# Fitting a nanobody to an SMI1/KNR4 family protein

A surface that mixes aromatic rings, exposed backbone and charged side chains poses a chemical problem: a binder must cover the nonpolar parts while replacing the hydrogen bonds that polar groups lose when water is displaced. Here the surface belongs to an SMI1/KNR4 family protein from Actinomycetes, possibly a single domain of it, and the binder is a nanobody. All structures and outcomes below are computed predictions, with nothing measured in the laboratory.

Target sequence: MPVSFSSTGPALDAARLDELAGPGLPAEYWNFMLANNGGALRESAHLPDDSSGTSVRAFLTVDDPQGPAGYDLAHYLKSYAGRYPQGFLPIGVDGSGNLILLDTGYEQPGSVWFWDHEAEADEDEPPRTDNITKIAESFAQFIATLTTELTDAQEEYIRQAAAEATFTPGTYKQDEPFTFD

Starting nanobody: QVQLVESGGGLVQPGGSLRLSCAASGFKSRTYILGWFRQDPGKEREFVAALQTPVDITAYADSVKGRFTISRDNAKNTLYLQMNNPKPEDTAVYYCARIRDFFLADLVSNADYWGQGTQVTVSS

Structure prediction before any mutation:
Amino acid sequence: MPVSFSSTGPALDAARLDELAGPGLPAEYWNFMLANNGGALRESAHLPDDSSGTSVRAFLTVDDPQGPAGYDLAHYLKSYAGRYPQGFLPIGVDGSGNLILLDTGYEQPGSVWFWDHEAEADEDEPPRTDNITKIAESFAQFIATLTTELTDAQEEYIRQAAAEATFTPGTYKQDEPFTFD
Amino acid sequence: QVQLVESGGGLVQPGGSLRLSCAASGFKSRTYILGWFRQDPGKEREFVAALQTPVDITAYADSVKGRFTISRDNAKNTLYLQMNNPKPEDTAVYYCARIRDFFLADLVSNADYWGQGTQVTVSS
Repeated sequence: MPVSFSSTGPALDAARLDELAGPGLPAEYWNFMLANNGGALRESAHLPDDSSGTSVRAFLTVDDPQGPAGYDLAHYLKSYAGRYPQGFLPIGVDGSGNLILLDTGYEQPGSVWFWDHEAEADEDEPPRTDNITKIAESFAQFIATLTTELTDAQEEYIRQAAAEATFTPGTYKQDEPFTFD
Repeated sequence: QVQLVESGGGLVQPGGSLRLSCAASGFKSRTYILGWFRQDPGKEREFVAALQTPVDITAYADSVKGRFTISRDNAKNTLYLQMNNPKPEDTAVYYCARIRDFFLADLVSNADYWGQGTQVTVSS
């Protein structure tokens, strides 16, 4: 397993998952949730050779009493209702506001998609379909492909983005990443 | 285009309170991260607190946890920093900023829009 979790959700009741997400979830994801109940990664992970720049900070959890505003599935379902096309379940987040979506009936159930929040439709418009990209054929493939190792190209991209950042006076360095409460 | 305008700075006595505001406009996305940073003259700018919409996930620097509260107006794009029990070491210029990605690089280099800043002075 190239990724590891720093925390996972509490033991999950299968009936509760069915209640929130609907019955008939792709089996690989359903089994993952019953075994792991989402969780935060120790380090943000990404897909090698993915031009979309997909990264994952956490998989959404069910009924996590330690994180009321954190990565709770019910909270994301409510807050993002109607913002992505029908036939998807949000299953993960990155550090910038993008979603990882699981196809539950859109095109290829079980496939995993990236949802780009920067290209989202305006509030009174239907969800766009040109801001989603299939990034894995299955949930198991997605998990197995995630890595925390950067290629030379990815390191150069991160270096270039940091060099292009603009601020007024001073330089701030942070020794450790912050986590959301 | 994104614009951030801070207000509410001033002089405050230790143990008092002060509320900073950041009026935000021009966001393309309905999901964004706004934060407060601060800087003393001659020192590096440091992170204070951040809030991510729409779920309103918050984060705080250890030095302000329990004393400062970040929040926003649900009806408006206005970010607040409630500063309770300020200490002389909280004296700084406070900046509102939009953070693009909380985890890919250091927070200052991931902030792409900044306000002009507002001075907070805690009397000694």

Residues are numbered sequentially along each chain, not by an antibody convention. Each round mutates the best nanobody so far, called the reference, and is judged against it.

Initially, the nanobody's CDR1 loop meets target R83, H117 and E120. CDR2 lies against the helical residues H75, Y76, S79 and Y80, while CDR3 reaches G95 and the aromatic strand residues Y172, F178 and F180.

## CDR3 and the neighbouring loops

Round 1 makes D106→G in CDR3, which is predicted to improve binding. The aspartate only grazes target Y172, and the glycine grazes Y172 and F178. Elsewhere, binder R100 gains a backbone hydrogen bond to target S96. Removing a negative charge near this acidic target may help the loop settle. The variant becomes the reference.

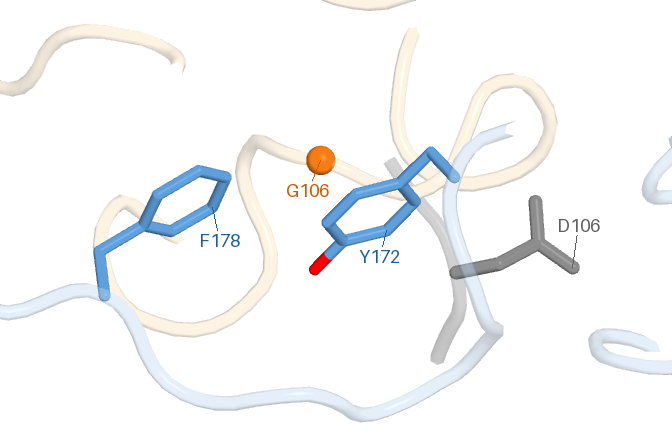
D106→G near target Y172 and F178, with the old binder laid onto the new pose; close-ups show the old side chain in gray, the new in orange and target residues in blue. Dashes in these pictures mark polar contacts in a single prediction; some don't hold up in repeat predictions, and the text doesn't count them.

Round 2 combines K28→H in CDR1 with F103→N in CDR3, and the modelled interaction gets weaker. Neither residue at 28 makes steady contact. F103 rests against target R57, Y71, G95 and F180, whereas asparagine, in a different pose, keeps only R57 and hydrogen-bonds to target S44. A small amide probably cannot replace the ring's broad surface, although the mutations are not tested separately. Both are dropped.

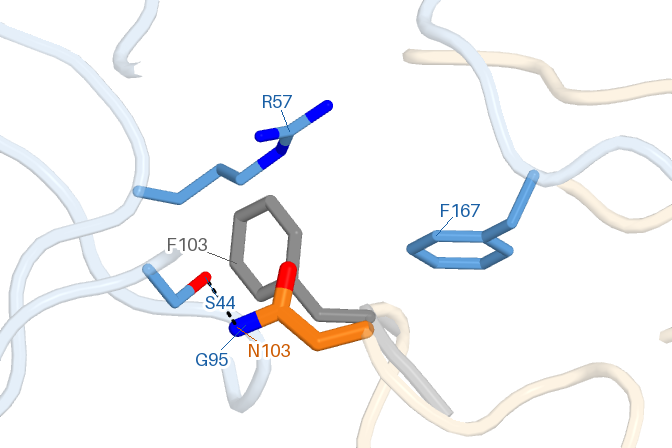
F103→N with target S44, R57, G95 and F167, the old binder laid onto the new pose.

In round 3, V55→I in CDR2 and L107→S in CDR3 leave predicted binding about the same. Isoleucine extends valine's contact with target Y76 to Y71 and H75. Position 107 stays peripheral as the pose shifts, brushing target Q174 and D175 instead of Y172. The wider contact brings no net gain, and the reference stands.

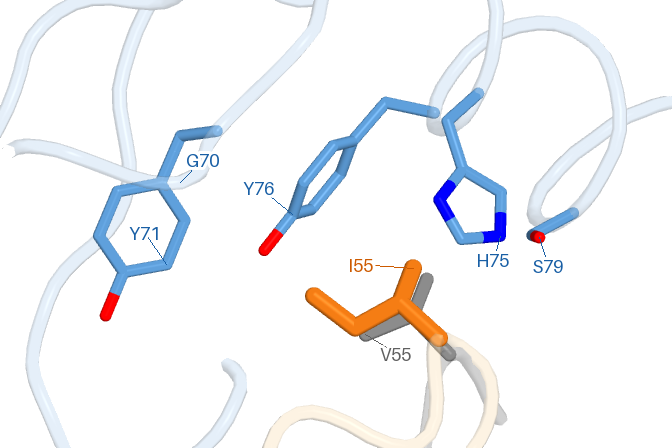
V55→I beside target G70, Y71, H75, Y76 and S79.

## CDR1, CDR3 and the target's loops

Round 4 pairs T31→S in CDR1 with D101→Y in CDR3, and comes out far behind in the prediction. In the reference, T31 hydrogen-bonds to target R83, lies against G97 and H117, and makes a backbone hydrogen bond with H117. Binder D101 rests on target G95. The variant has no reliable pose, so either the lost methyl group or the added ring could be responsible. It is discarded.

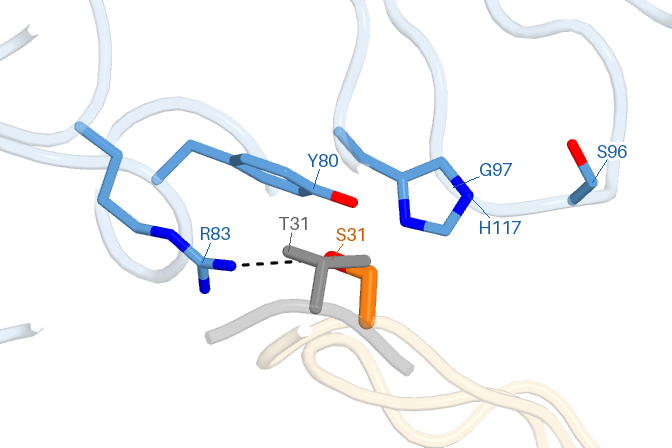
T31→S with target Y80, R83, S96, G97 and H117.

Two CDR3 mutations, R100→D and S109→V, make up round 5 and are expected to hurt binding. Valine settles against target Y172, where serine only skims A161 and A165. Aspartate, however, loses the backbone hydrogen bond to target S96. As the pose shifts, binder L104 gains target I158, but D101 and F102 lose target G95, and F103 loses Y71. The charge reversal may displace the loop. Neither mutation is kept.

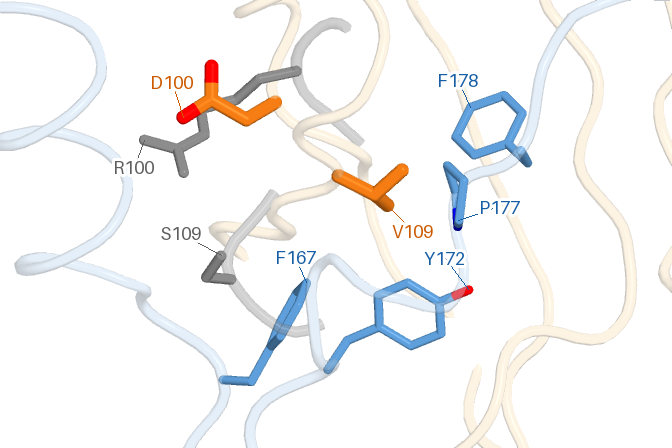
S109→V and R100→D with target F167, Y172, P177 and F178, the old binder laid onto the new pose.

Round 6 introduces R30→Y and T31→Y in CDR1, which are predicted to impair binding severely. Binder R30 forms a salt bridge with target E120, hydrogen-bonds to the backbone of A121 and lies against E123 and the like-charged R83. The tyrosines remove its charge and add bulk where T31 fits against the target. No dependable pose emerges, and the pair is rejected.

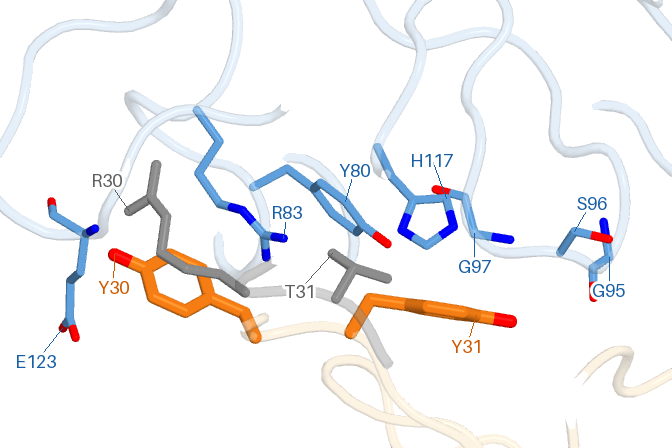
R30→Y and T31→Y with target Y80, R83, G95, S96, G97, H117 and E123.

Round 7 makes R30→Q alone, and the modelled interaction gets much weaker. Glutamine still lies against target R83, E120 and E123, with a backbone hydrogen bond to E120, but the salt bridge and the bond to A121 are gone. In the shifted pose, binder S29 reaches target E120 and binder I33 reaches S96, without making up the loss. Attraction to the glutamates apparently outweighs repulsion from R83. Arginine stays.

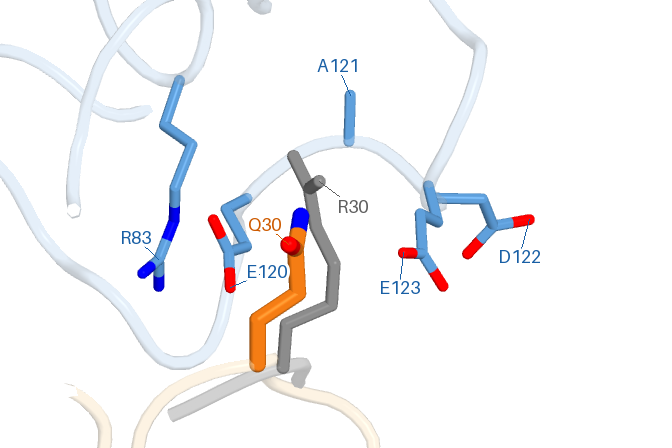
R30→Q among target R83, E120, A121, D122 and E123.

With F103→V and S109→L in CDR3, round 8 comes out behind in the prediction. Valine leaves the phenylalanine's site for target I158 and A161, while leucine meets F178. Binder I33, Q52 and A59 move onto target F180, but the backbone hydrogen bonds to S96 and G95 disappear. As in round 2, the ring may be needed to seat the loop, though again it is not changed alone. The reference is unchanged.

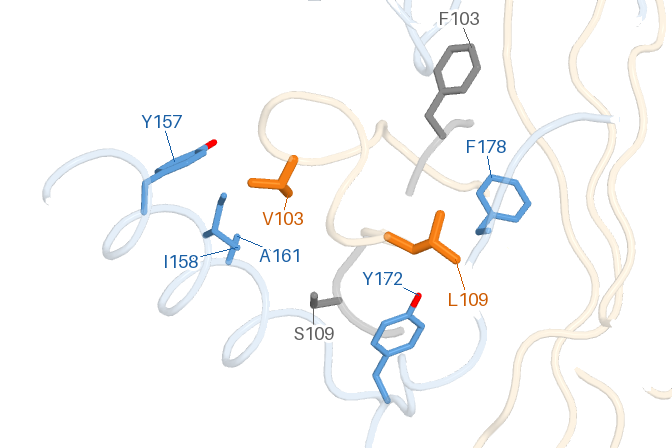
F103→V and S109→L with target Y157, I158, A161, Y172 and F178, the old binder laid onto the new pose.

## CDR2 and the helical patch

Round 9 brings P54→S in CDR2 and L107→N in CDR3, together expected to help binding. Proline simply rests on target S79 and Y80. Serine keeps Y80, makes a backbone hydrogen bond with S79 and hydrogen-bonds to R83, plausibly because it has the backbone NH and hydroxyl that proline lacks. Asparagine only brushes target A161 and A165.

The pose shifts: binder T31 and V55 gain hydrogen bonds to target Y80 and H75 respectively, and I33 meets S96, while binder S29 and R30 lose their bonds to H117 and A121. Serine looks the likelier contributor, but it is not isolated. Both mutations enter the reference.

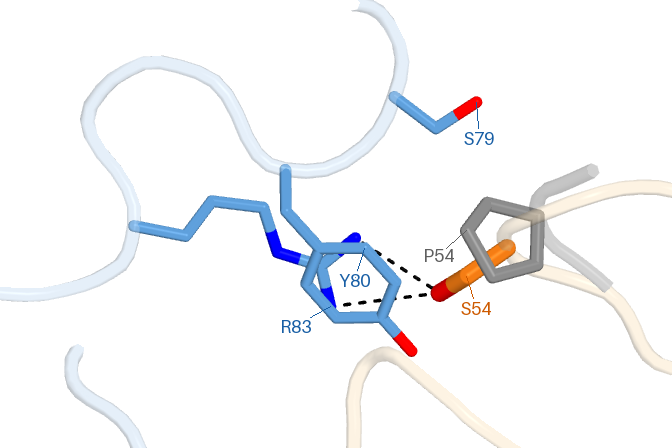
P54→S beside target S79, Y80 and R83.

In round 10, S29→I in CDR1 and I57→Y in CDR2 are predicted to impair binding. Position 29 loses its faint contact with target H117 and E118. Tyrosine adds a hydrogen bond to the backbone of target G70, which isoleucine merely lies against, and spreads onto H75, Y76 and F180. Yet the pose moves, breaking the bonds from binder T31 to target Y80 and R83, and from binder S54 to S79. The local gain seems to cost the neighbouring network, and both mutations are set aside.

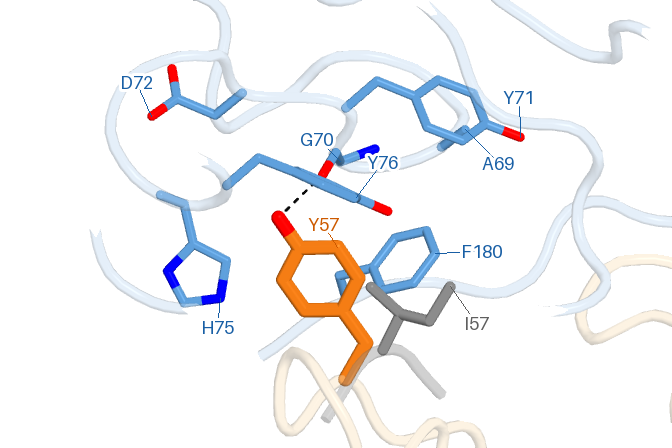
I57→Y with target A69, G70, Y71, D72, H75, Y76 and F180.

## The acidic loop and the aromatic strands

Round 11 makes R30→E in CDR1, which is expected to hurt binding greatly. The arginine's salt bridge is forfeited, and no trustworthy pose is found. Glutamate could in principle pair with target R83, but repulsion from E120 and E123 probably dominates. The mutation is rejected.

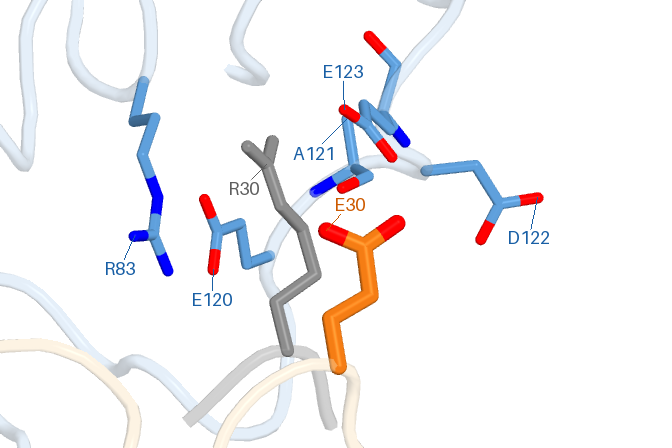
R30→E near target R83, E120, A121, D122 and E123, the variant laid onto the earlier design's pose.

After N107→R in CDR3, in round 12, the modelled interaction gets weaker. The pose shifts, and asparagine's faint contact with target A161 and A165 gives way to no steady contact. Such small differences do not explain the result. Asparagine remains.

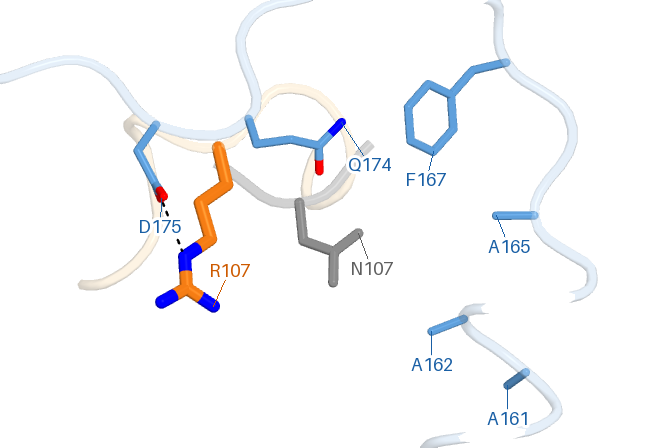
N107→R with target A161, A162, A165, F167, Q174 and D175.

Round 13 couples R30→T in CDR1 with D101→N in CDR3, and falls far behind in the prediction, without a reliable pose. Threonine has neither the reach nor the charge to form a salt bridge with target E120. That could suffice, leaving the effect of neutralizing binder D101 beside target G95 unknown. Neither is carried forward.

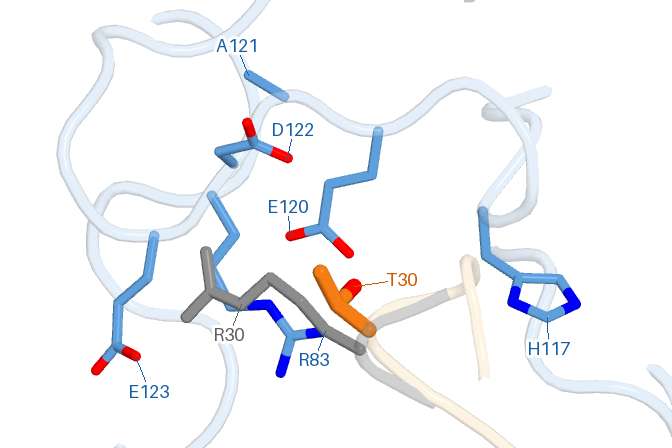
R30→T near target R83, H117, E120, A121, D122 and E123, the variant laid onto the earlier design's pose.

Round 14 makes L104→M and V108→Y in CDR3, and the pair is predicted to impair binding. Neither position touches the target steadily before or after, so the contacts offer no explanation beyond a shifted pose. The reference holds.

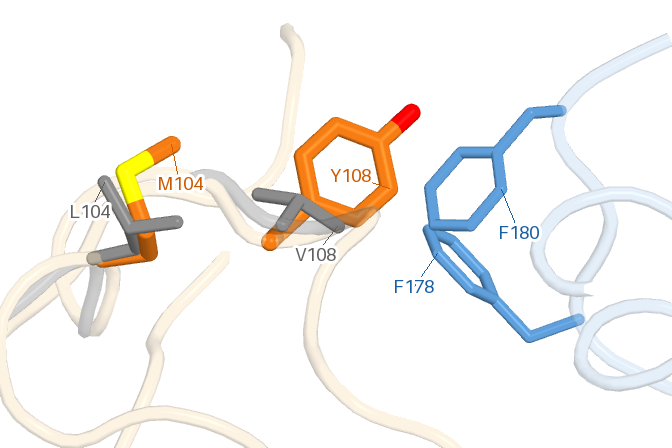
L104→M and V108→Y with target F178 and F180, the old binder laid onto the new pose.

In round 15, F102→L and G106→Q in CDR3 come out ahead in the prediction. Leucine keeps the backbone-to-backbone hydrogen bond with target G95 and nestles against F178 and F180, contacts that F102 has in the starting design but lacks in the reference. Glutamine lies on target F178, whereas glycine now only grazes F167, and it remains uncharged, consistent with round 1. As the pose adjusts, binder F47 gains target F178 and I57 gains Y71, while I33 leaves S96. Better coverage of the aromatic residues probably explains the joint effect. Both mutations are kept.

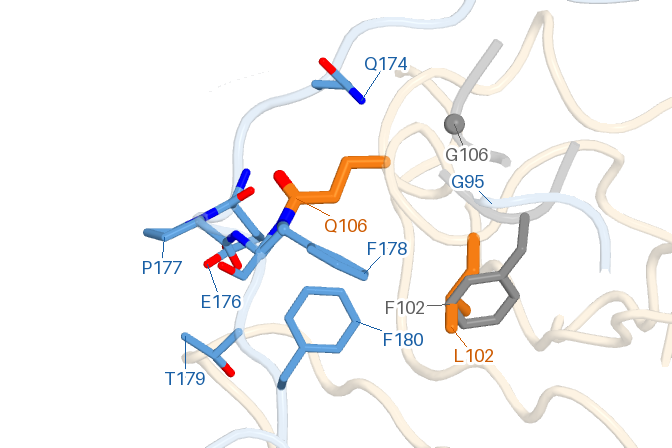
F102→L and G106→Q with target G95, Q174, E176, P177, F178, T179 and F180.

## The whole interface

The best design is that of round 15, differing from the start by P54→S, F102→L, D106→Q and L107→N. Its interface is modelled with confidence, and its predicted binding is far better than the start's.

Final nanobody: QVQLVESGGGLVQPGGSLRLSCAASGFKSRTYILGWFRQDPGKEREFVAALQTSVDITAYADSVKGRFTISRDNAKNTLYLQMNNPKPEDTAVYYCARIRDLFLAQNVSNADYWGQGTQVTVSS

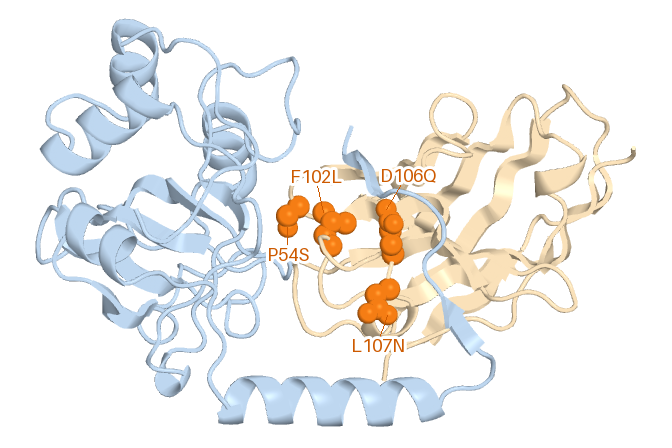
The final complex, with the target in pale blue, the binder in pale orange and side chains that differ from the start as orange spheres.

The predictions favor arginine at binder position 30, paired with target E120. In the best design, small hydroxyl side chains at 31 and 54 hydrogen-bond to target R83, while V55 and I57 cover the patch from G70 to Y80. CDR3 does best with its backbone bonded to target G95, phenylalanine at 103, and leucine at 102 together with an uncharged residue at 106 against F178. The framework adds F47 on target F178, E44 bonded to the backbone of K173, a backbone bond from Y60 to T179, and a salt bridge from K65 to D181.

The predictions argue against neutral or acidic replacements at 30, aspartate at 106 and arginine at 107. Less certainly, because the evidence comes from paired mutations, they disfavor shrinking F103, changing T31 or D101, and making position 100 acidic. Above all, they discourage adding hydrophobic contacts at the expense of the existing salt bridge and hydrogen bonds to the target's G95, S79 and R83.